# Designing a minibinder against a Clostridium PqqD family protein

A tyrosine projects from the strands of the target, a PqqD family protein from Clostridium, offering both an aromatic face and a hydroxyl group to a 64-residue minibinder. All structures and binding effects described here are computed predictions, not laboratory measurements.

Target sequence: MNLCVNESIIWYQNDDEIIITGIDDEKLFKLNPISSEIFTLIIADDNYDTIIDKLCLKYGKNNKDIIINDVNEFIDDMKLLKVFKE

Starting binder: NNHRRYVVVFIVYKDGKKGAKEMDPKEWEELKRKYPDWREELKRRLERELGEEIEKVIAHEIEN

A model of the two together, with the target as the first chain:
């Protein structure tokens, strides 16, 4: 899976949270710590399977189905918000 | 001690680079009060501080 961040996007990381803007200058999106972790892995050019493996290593392989659902939901949300390209 | 208010200033440079930095909300509020075109004034101040030409600035107040 190749995910591309929209070229207009700018982000700033403060501790465990990421703040995103760049689609609409009047709008700002604040990612919670888990979403920020997923975003960080995606922008580091990790592929989808590597992202899932890293999260499973950190949070337990018995949580794999939950992790997959959370990552997929996050990706869908970022596409809907136009942070990621379709 | 992360219970604070701050402003994030996002910077789009004329060469396409992007940046972000924090700004004191008191300074930002003063700037907005003194200048009807406060974004242009902030851009000019940042250009002097950073030594680079800036296309635009975007500012948002954040509460941690």
């Amino acid at each position: 899976m190749n995910l591309c961040v929209n070229e207009s996007i700018i982000w700033y990381q403060n501790d465990d949270e990421i703040i995103i803007t760049g689609i609409d200058d009047e709008k700002l999106f604040k990612l919670n710590p888990i979403s920020s972790e997923i975003f960080t892995l995606i922008i580091a050019d990790d592929n989808y399977d590597t992202i899932i493996d890293k999260l499973c290593l950190k949070y337990g392989k018995n949580n794999k189905d939950i992790i997959i659902n959370d990552v997929n939901e996050f990706i869908d949300d970022m596409k809907l918000l136009k942070v990621f390209k379709e | 001690n992360n219970h604070r208010r701050y402003v994030v200033v996002f910077i789009v440079y004329k060469d396409g680079k992007k940046g972000a930095k924090e700004m004191d909300p008191k300074e930002w509020e003063e700037l907005k009060r003194k200048y009807p075109d406060w974004r242009e004034e902030l851009k000019r101040r940042l250009e002097r501080e950073l030594g680079e030409e800036i296309e635009k600035v975007i500012a948002h107040e954040i509460e941690n």

That tyrosine is target Tyr12, initially surrounded by binder Val8, Phe10, Ala20 and Glu22 from the first two strands. The binder's third strand meets target Ile19, Asp25, Glu26, Leu28 and Lys30. Each variant is built on and compared with the current lead, the best design so far.

## Variant 1: K18W+A20M+K56Y

The predicted effect of K18W+A20M+K56Y is strongly unfavorable for binding. In the starting binder, Lys18 hydrogen-bonds to the backbone of target Glu7 and Ile9, Ala20 rests against target Tyr12, and Lys56 forms a salt bridge with target Asp25. The variant cannot be placed reliably on the target. Losing the lysines' polar contacts or adding bulk could each be responsible.

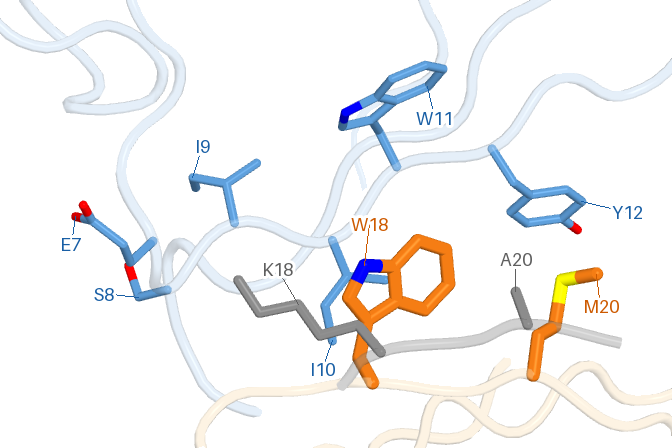
K18W and A20M near target Glu7, Ile9 and Tyr12, with old side chains gray, new ones orange and target residues blue. Each close-up shows one of several predicted models, with close polar atoms joined by dashes; only those that persist from model to model count as bonds in the text.

## Variant 2: A20V+H60F

With A20V+H60F applied, binding is predicted to be reduced. Binder His60 hydrogen-bonds to the backbone of target Asp25 and lies against target Glu26 and Leu28. Phenylalanine keeps a ring there without the polar atoms, while valine adds branching beside target Tyr12. The new binding geometry is uncertain, leaving the cause open.

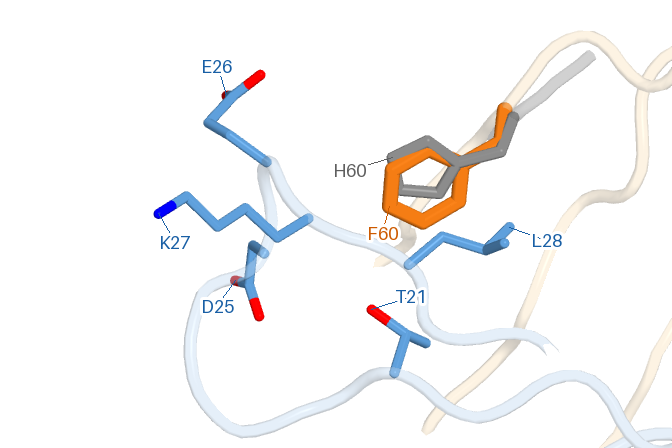
H60F beside target Asp25, Glu26 and Leu28.

## Variant 3: E22H+R39L

Should E22H+R39L be adopted, the target is expected to be held far more weakly. Binder Glu22 hydrogen-bonds to target Tyr12, while Arg39, on the binder's second helix, only grazes target Glu26. No dependable complex emerges. Histidine may fit poorly beside the tyrosine, or leucine may remove useful positive charge near the glutamate.

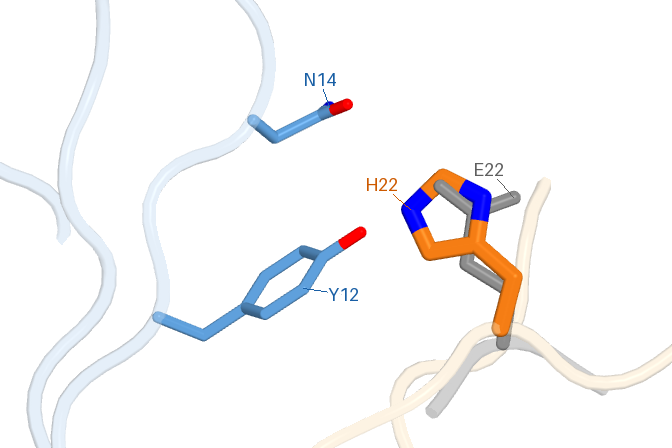
E22H beside target Tyr12 and Asn14.

## Variant 4: V12L+K18Q+R39L+N64G

Modelling V12L+K18Q+R39L+N64G gives greatly impaired binding. Binder Val12, Arg39 and Asn64 make only glancing contacts, whereas Lys18 reaches the target backbone and leans on target Ile10. A shorter, neutral glutamine may serve poorly there, but the variant has no settled placement to confirm this. The starting design remains the current lead.

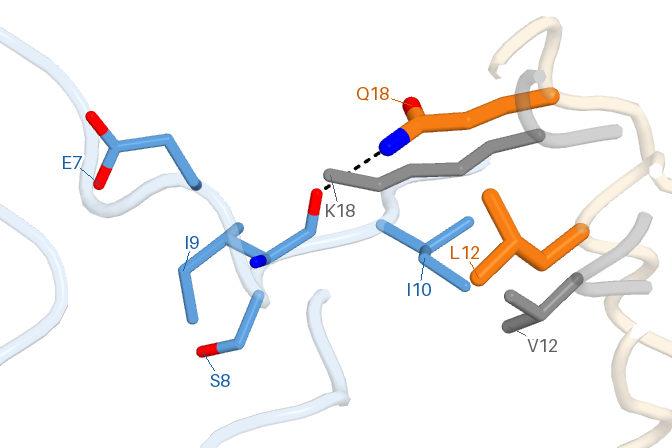
K18Q and V12L near target Glu7, Ile9 and Ile10.

## Variant 5: K21M+E22P+I62F

The binder with K21M+E22P+I62F is predicted to bind more avidly than the current lead. Binder Pro22 keeps contact with target Tyr12 without glutamate's hydrogen bond, and Met21 now brushes the same ring. Binder Phe62 covers target Ile19 and Leu28 as isoleucine did, perhaps filling this hydrophobic patch better.

Elsewhere, contacts with target Asp25 give way to contacts between target Ile23 and binder Val12, Lys18 and Lys56. The credit cannot be divided, and all three replacements are carried forward.

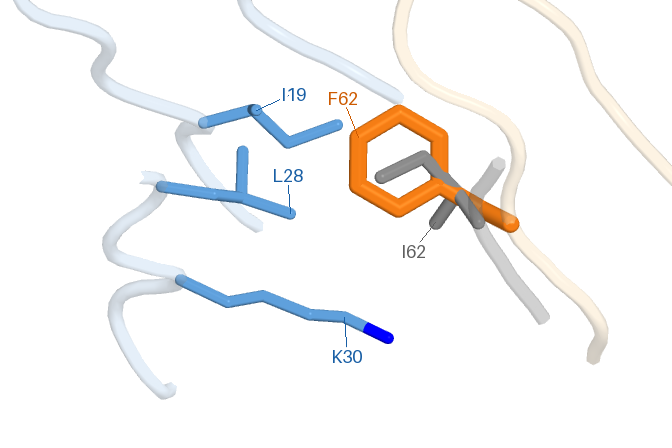
I62F beside target Ile19, Leu28 and Lys30.

## Variant 6: F10W+F62W

F10W+F62W is predicted to leave the binder much less able to bind. Binder Phe10 sits centrally against target Ile10, Trp11, Tyr12 and Thr21, and binder Phe62 covers target Ile19 and Leu28. With both enlarged, no trustworthy arrangement is found, suggesting that at least one site cannot accommodate tryptophan.

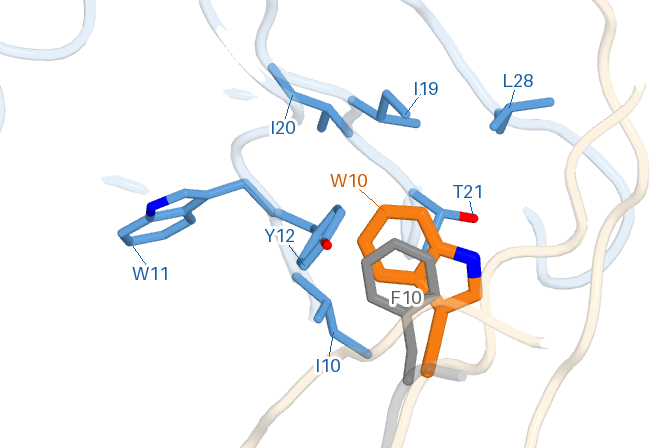
F10W among target Ile10, Trp11, Tyr12 and Thr21.

## Variant 7: R39K+H60G

The computed effect of R39K+H60G is strongly favorable for binding. Binder Lys39 retains the salt bridge to target Glu26 that arginine makes in the current lead. Binder Gly60 gives up histidine's hydrogen bonds to target Thr21 and the Glu26 backbone, and scarcely reaches target Leu28.

In exchange, binder Phe10 gains target Ile19 and Leu28, and binder Tyr6 hydrogen-bonds to target Glu17. Removing the histidine side chain may let the hydrophobic surfaces settle together, although neither replacement is tested alone. Both are kept.

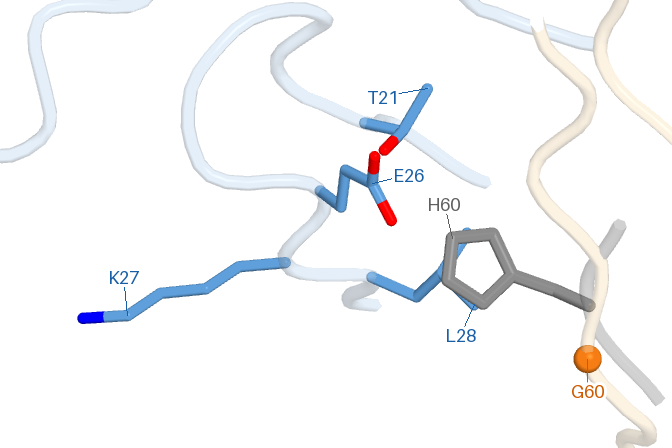
H60G beside target Thr21, Glu26 and Leu28.

## Variant 8: Y6W+P22L+K39Y+E63Q

With Y6W+P22L+K39Y+E63Q applied, predicted binding falls sharply. The binder loses the Tyr6 hydroxyl suited to target Glu17 and the Lys39 charge paired with target Glu26, and changes its contact residue at 22 beside target Tyr12. Binder Glu63 bonds to target Lys30 through its backbone, which glutamine could in principle preserve. The new contacts cannot be established.

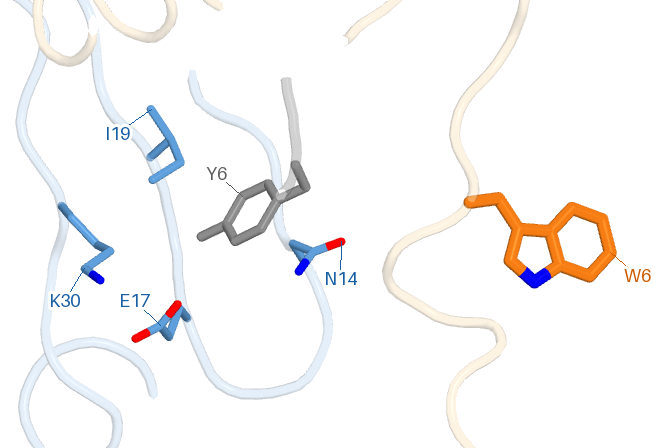
Y6W laid onto the earlier design's pose, near target Asn14, Glu17 and Ile19.

## Variant 9: M21L+F62I

Should M21L+F62I be adopted, the predicted hold on the target becomes far weaker. Binder Met21 only skims target Tyr12, while binder Phe62 lies against target Ile19 and Leu28. Losing the ring is therefore the likelier cause, though the paired change and an unresolved complex prevent a firm assignment.

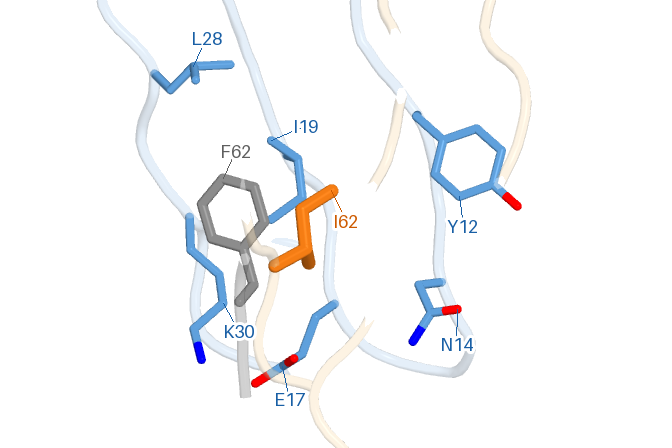
F62I superimposed on the earlier design's pose, near target Ile19, Leu28 and Lys30.

## Variant 10: A20L+P22Y

The prediction for A20L+P22Y is severely impaired binding. Binder Ala20 and Pro22 both sit against target Tyr12. The larger Leu20 also reaches target Asn14 and Ile19, but Tyr22 merely grazes that asparagine, and the binder shifts. Its third strand gains contacts while its Tyr6 loses target Asn14, Glu17 and Ile19. Added bulk on the second strand appears to displace a useful neighbor.

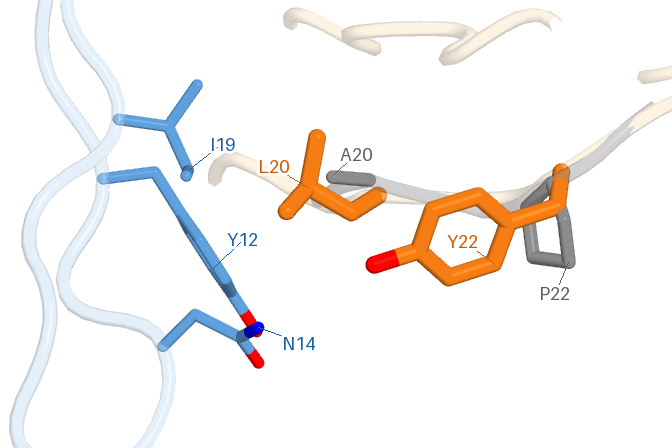
A20L and P22Y near target Tyr12, Asn14 and Ile19, with the old binder laid onto the new pose.

## Variant 11: V12A+F62L+E63Q+N64H

The binder with V12A+F62L+E63Q+N64H is expected to bind far less avidly than the current lead. It trims binder Val12, which touches target Ile23, and removes the Phe62 ring from target Ile19 and Leu28. It also replaces binder Asn64, a hydrogen-bond partner of target Asp15. Reduced hydrophobic coverage is a plausible cause, but the variant's position is unclear.

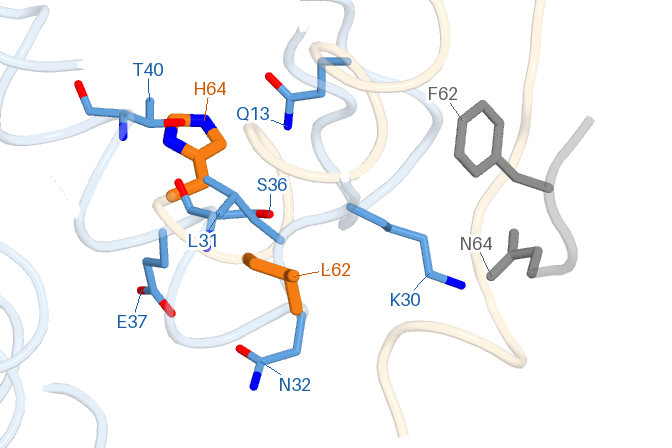
F62L and N64H laid onto the earlier design's pose, with target Gln13, Lys30 and Asn32.

## Variant 12: K18I+A20L+A59W+N64R

K18I+A20L+A59W+N64R is modelled as leaving the binder far less able to bind. The binder's Ile18 side chain cannot reproduce lysine's hydrogen bond to the target Glu7 backbone. Binder Leu20, Trp59 and Arg64 add bulk where their predecessors approach target Tyr12, Leu28 and Asp15, respectively. Crowding is possible, though no reliable complex is available to show it.

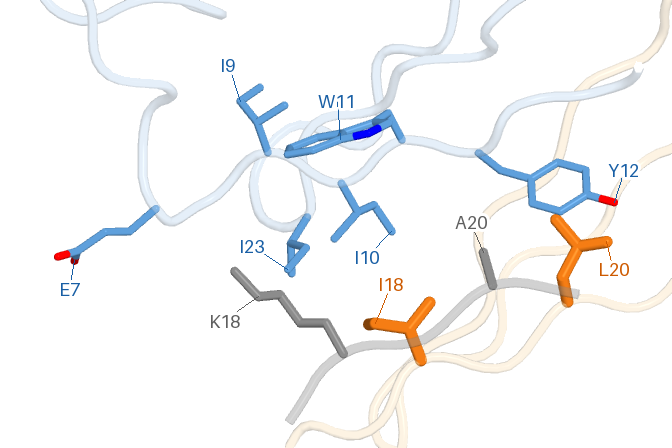
K18I and A20L near target Glu7, Ile10 and Tyr12.

## Variant 13: A20T+K39R+I58T

For A20T+K39R+I58T, the predicted effect on binding is highly unfavorable. Threonines introduce hydroxyl groups where binder Ala20 meets target Tyr12 and binder Ile58 meets target Glu26 and Leu28. Since binder Arg39 keeps its positive charge, disrupted nonpolar contact seems the simpler explanation, but the bound arrangement is undetermined.

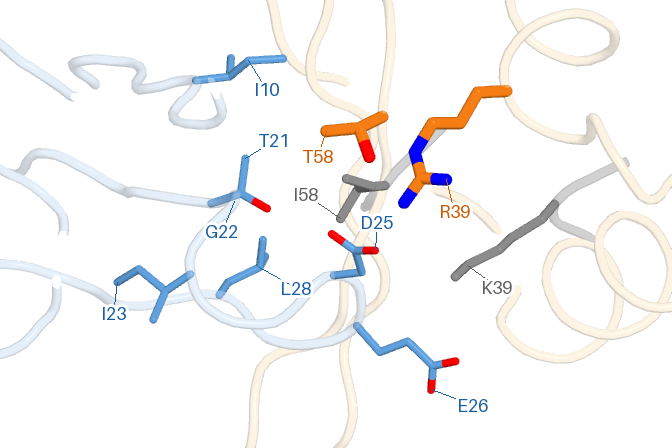
I58T and K39R near target Thr21, Glu26 and Leu28.

## Variant 14: Y6D+F10N+K39R+F62Q

With Y6D+F10N+K39R+F62Q applied, binding is expected to be greatly reduced. Binder Tyr6, Phe10 and Phe62 all contact target Ile19, and the phenylalanines also cover target Leu28. Smaller polar side chains probably dismantle this hydrophobic center, and the variant finds no convincing fit. Variant 7 remains the current lead.

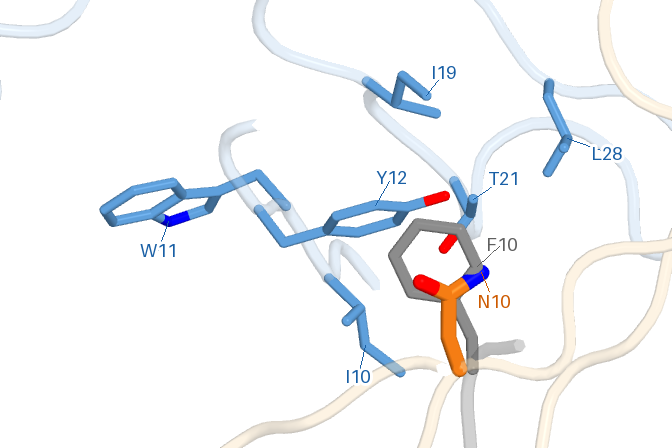
F10N among target Ile10, Tyr12, Ile19 and Leu28.

## Variant 15: K26R+E27D+E53P+E55K

Should K26R+E27D+E53P+E55K be adopted, the target is predicted to be held more tightly. Binder positions 26 and 27 lie in the first helix, 53 in a loop and 55 in the third strand. None makes steady target contact before or after, and binder Asn64 loses its hydrogen bond to target Asp15, so the contacts do not explain the gain. A stiffer loop or a more positive charge facing an acidic site might contribute. All four replacements are carried forward.

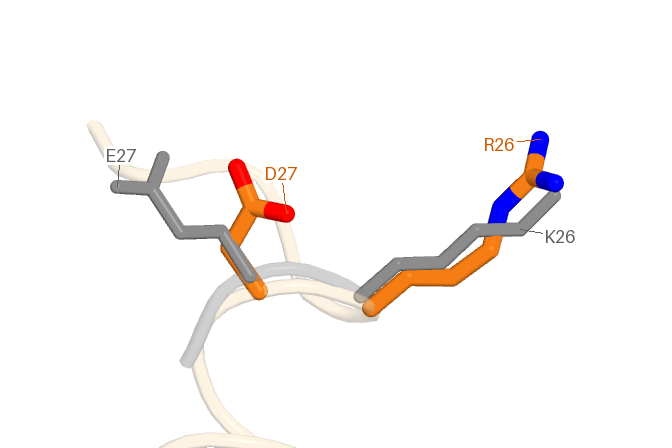
K26R and E27D, with no target residue close enough to be drawn.

## Variant 16: Y6D+P22L+K39F

Modelling Y6D+P22L+K39F yields heavily impaired binding. Aspartate puts negative charge where binder Tyr6 bonds to target Glu17, and phenylalanine cannot replace the salt bridge from binder Lys39 to target Glu26. Leucine also enlarges binder position 22 beside target Tyr12. Any of these could matter, and the new interface cannot be defined.

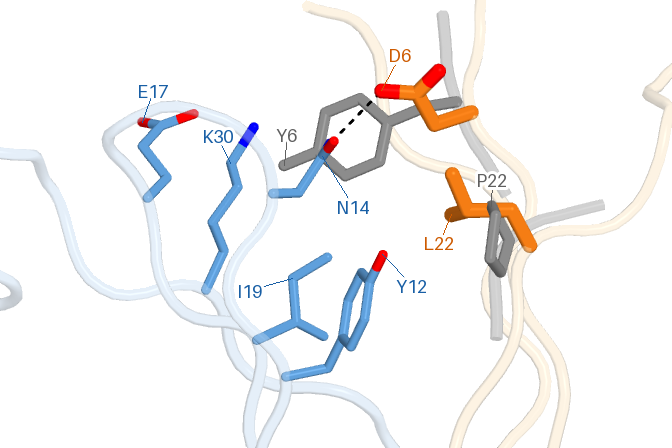
Y6D and P22L near target Tyr12, Asn14 and Glu17.

## Variant 17: R26E+G60H

The binder with R26E+G60H is computed to bind much less avidly than the current lead. Binder His60 regains its hydrogen bonds to target Thr21 and the Glu26 backbone and rests on target Leu28. Meanwhile, binder Phe10 and Ile58 lose that leucine, and binder Tyr6 loses its bond to target Glu17.

This largely reverses the contact changes of variant 7, suggesting that histidine props the interface apart. Binder position 26 still makes no steady contact, although its charge reversal may also count.

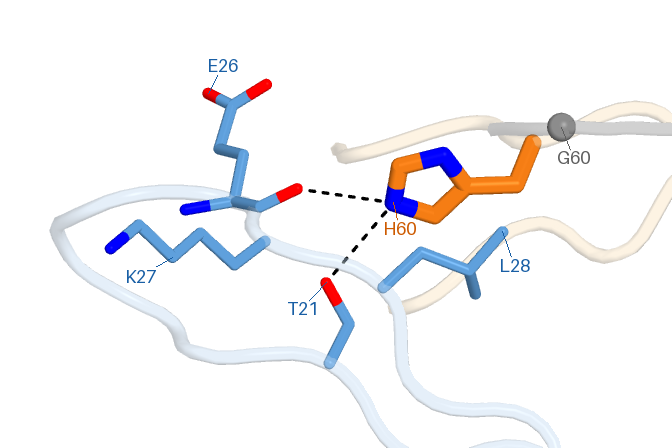
G60H beside target Thr21, Glu26 and Leu28.

## Variant 18: K39R+V57I+G60H+F62I

K39R+V57I+G60H+F62I is expected to leave the binder much less able to bind. Binder His60 again takes up target Leu28 as binder Phe10 and Ile58 lose it. Binder Arg39 fails to keep the salt bridge to target Glu26, Ile62 lacks phenylalanine's reach to target Lys30, and position 57 stays out of steady contact. The added hydrogen bonds apparently do not offset these losses.

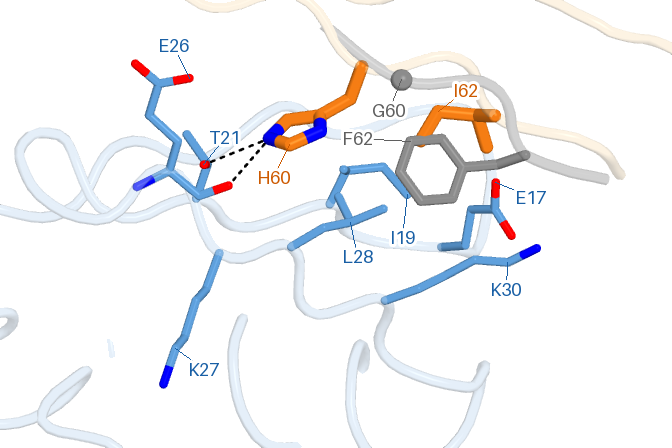
F62I and G60H near target Ile19, Thr21, Leu28 and Lys30.

## The resulting design

Variant 15 is the overall best, with predicted binding far better than the start. It carries K21M+E22P+K26R+E27D+R39K+E53P+E55K+H60G+I62F.

Final binder: NNHRRYVVVFIVYKDGKKGAMPMDPRDWEELKRKYPDWKEELKRRLERELGEPIKKVIAGEFEN

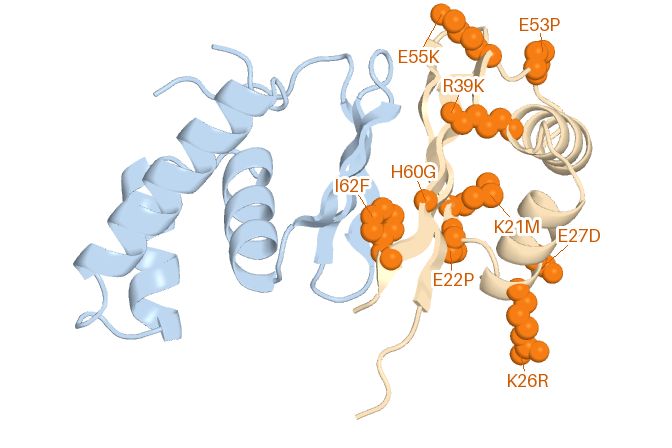
The final complex, with the target pale blue, the binder pale orange and side chains that differ from the start as orange spheres.

## What this target wants from a binder

The predictions favor close hydrophobic contact across target Tyr12, Ile19 and Leu28. On the binder, that means phenylalanines at 10 and 62, isoleucine at 58, and glycine at 60, which appears to leave its neighbors room. Compact binder residues Val8, Ala20 and Pro22 surround the target tyrosine, while binder Val12 meets target Ile23.

Around this center, the favored binder pairs Tyr6 with target Glu17, Lys39 and Lys56 with target Glu26, and Lys18 with the target Glu7 backbone. Its own backbone at 63 bonds to target Lys30.

Because replacements always come in groups, individual preferences remain inferences. The predictions disfavor variants that put tryptophan or small polar residues at the binder's aromatic positions 6, 10 and 62, add bulk at 20 and 22, or remove the interface lysines. They also disfavor a ring at 60, even one that adds hydrogen bonds of its own.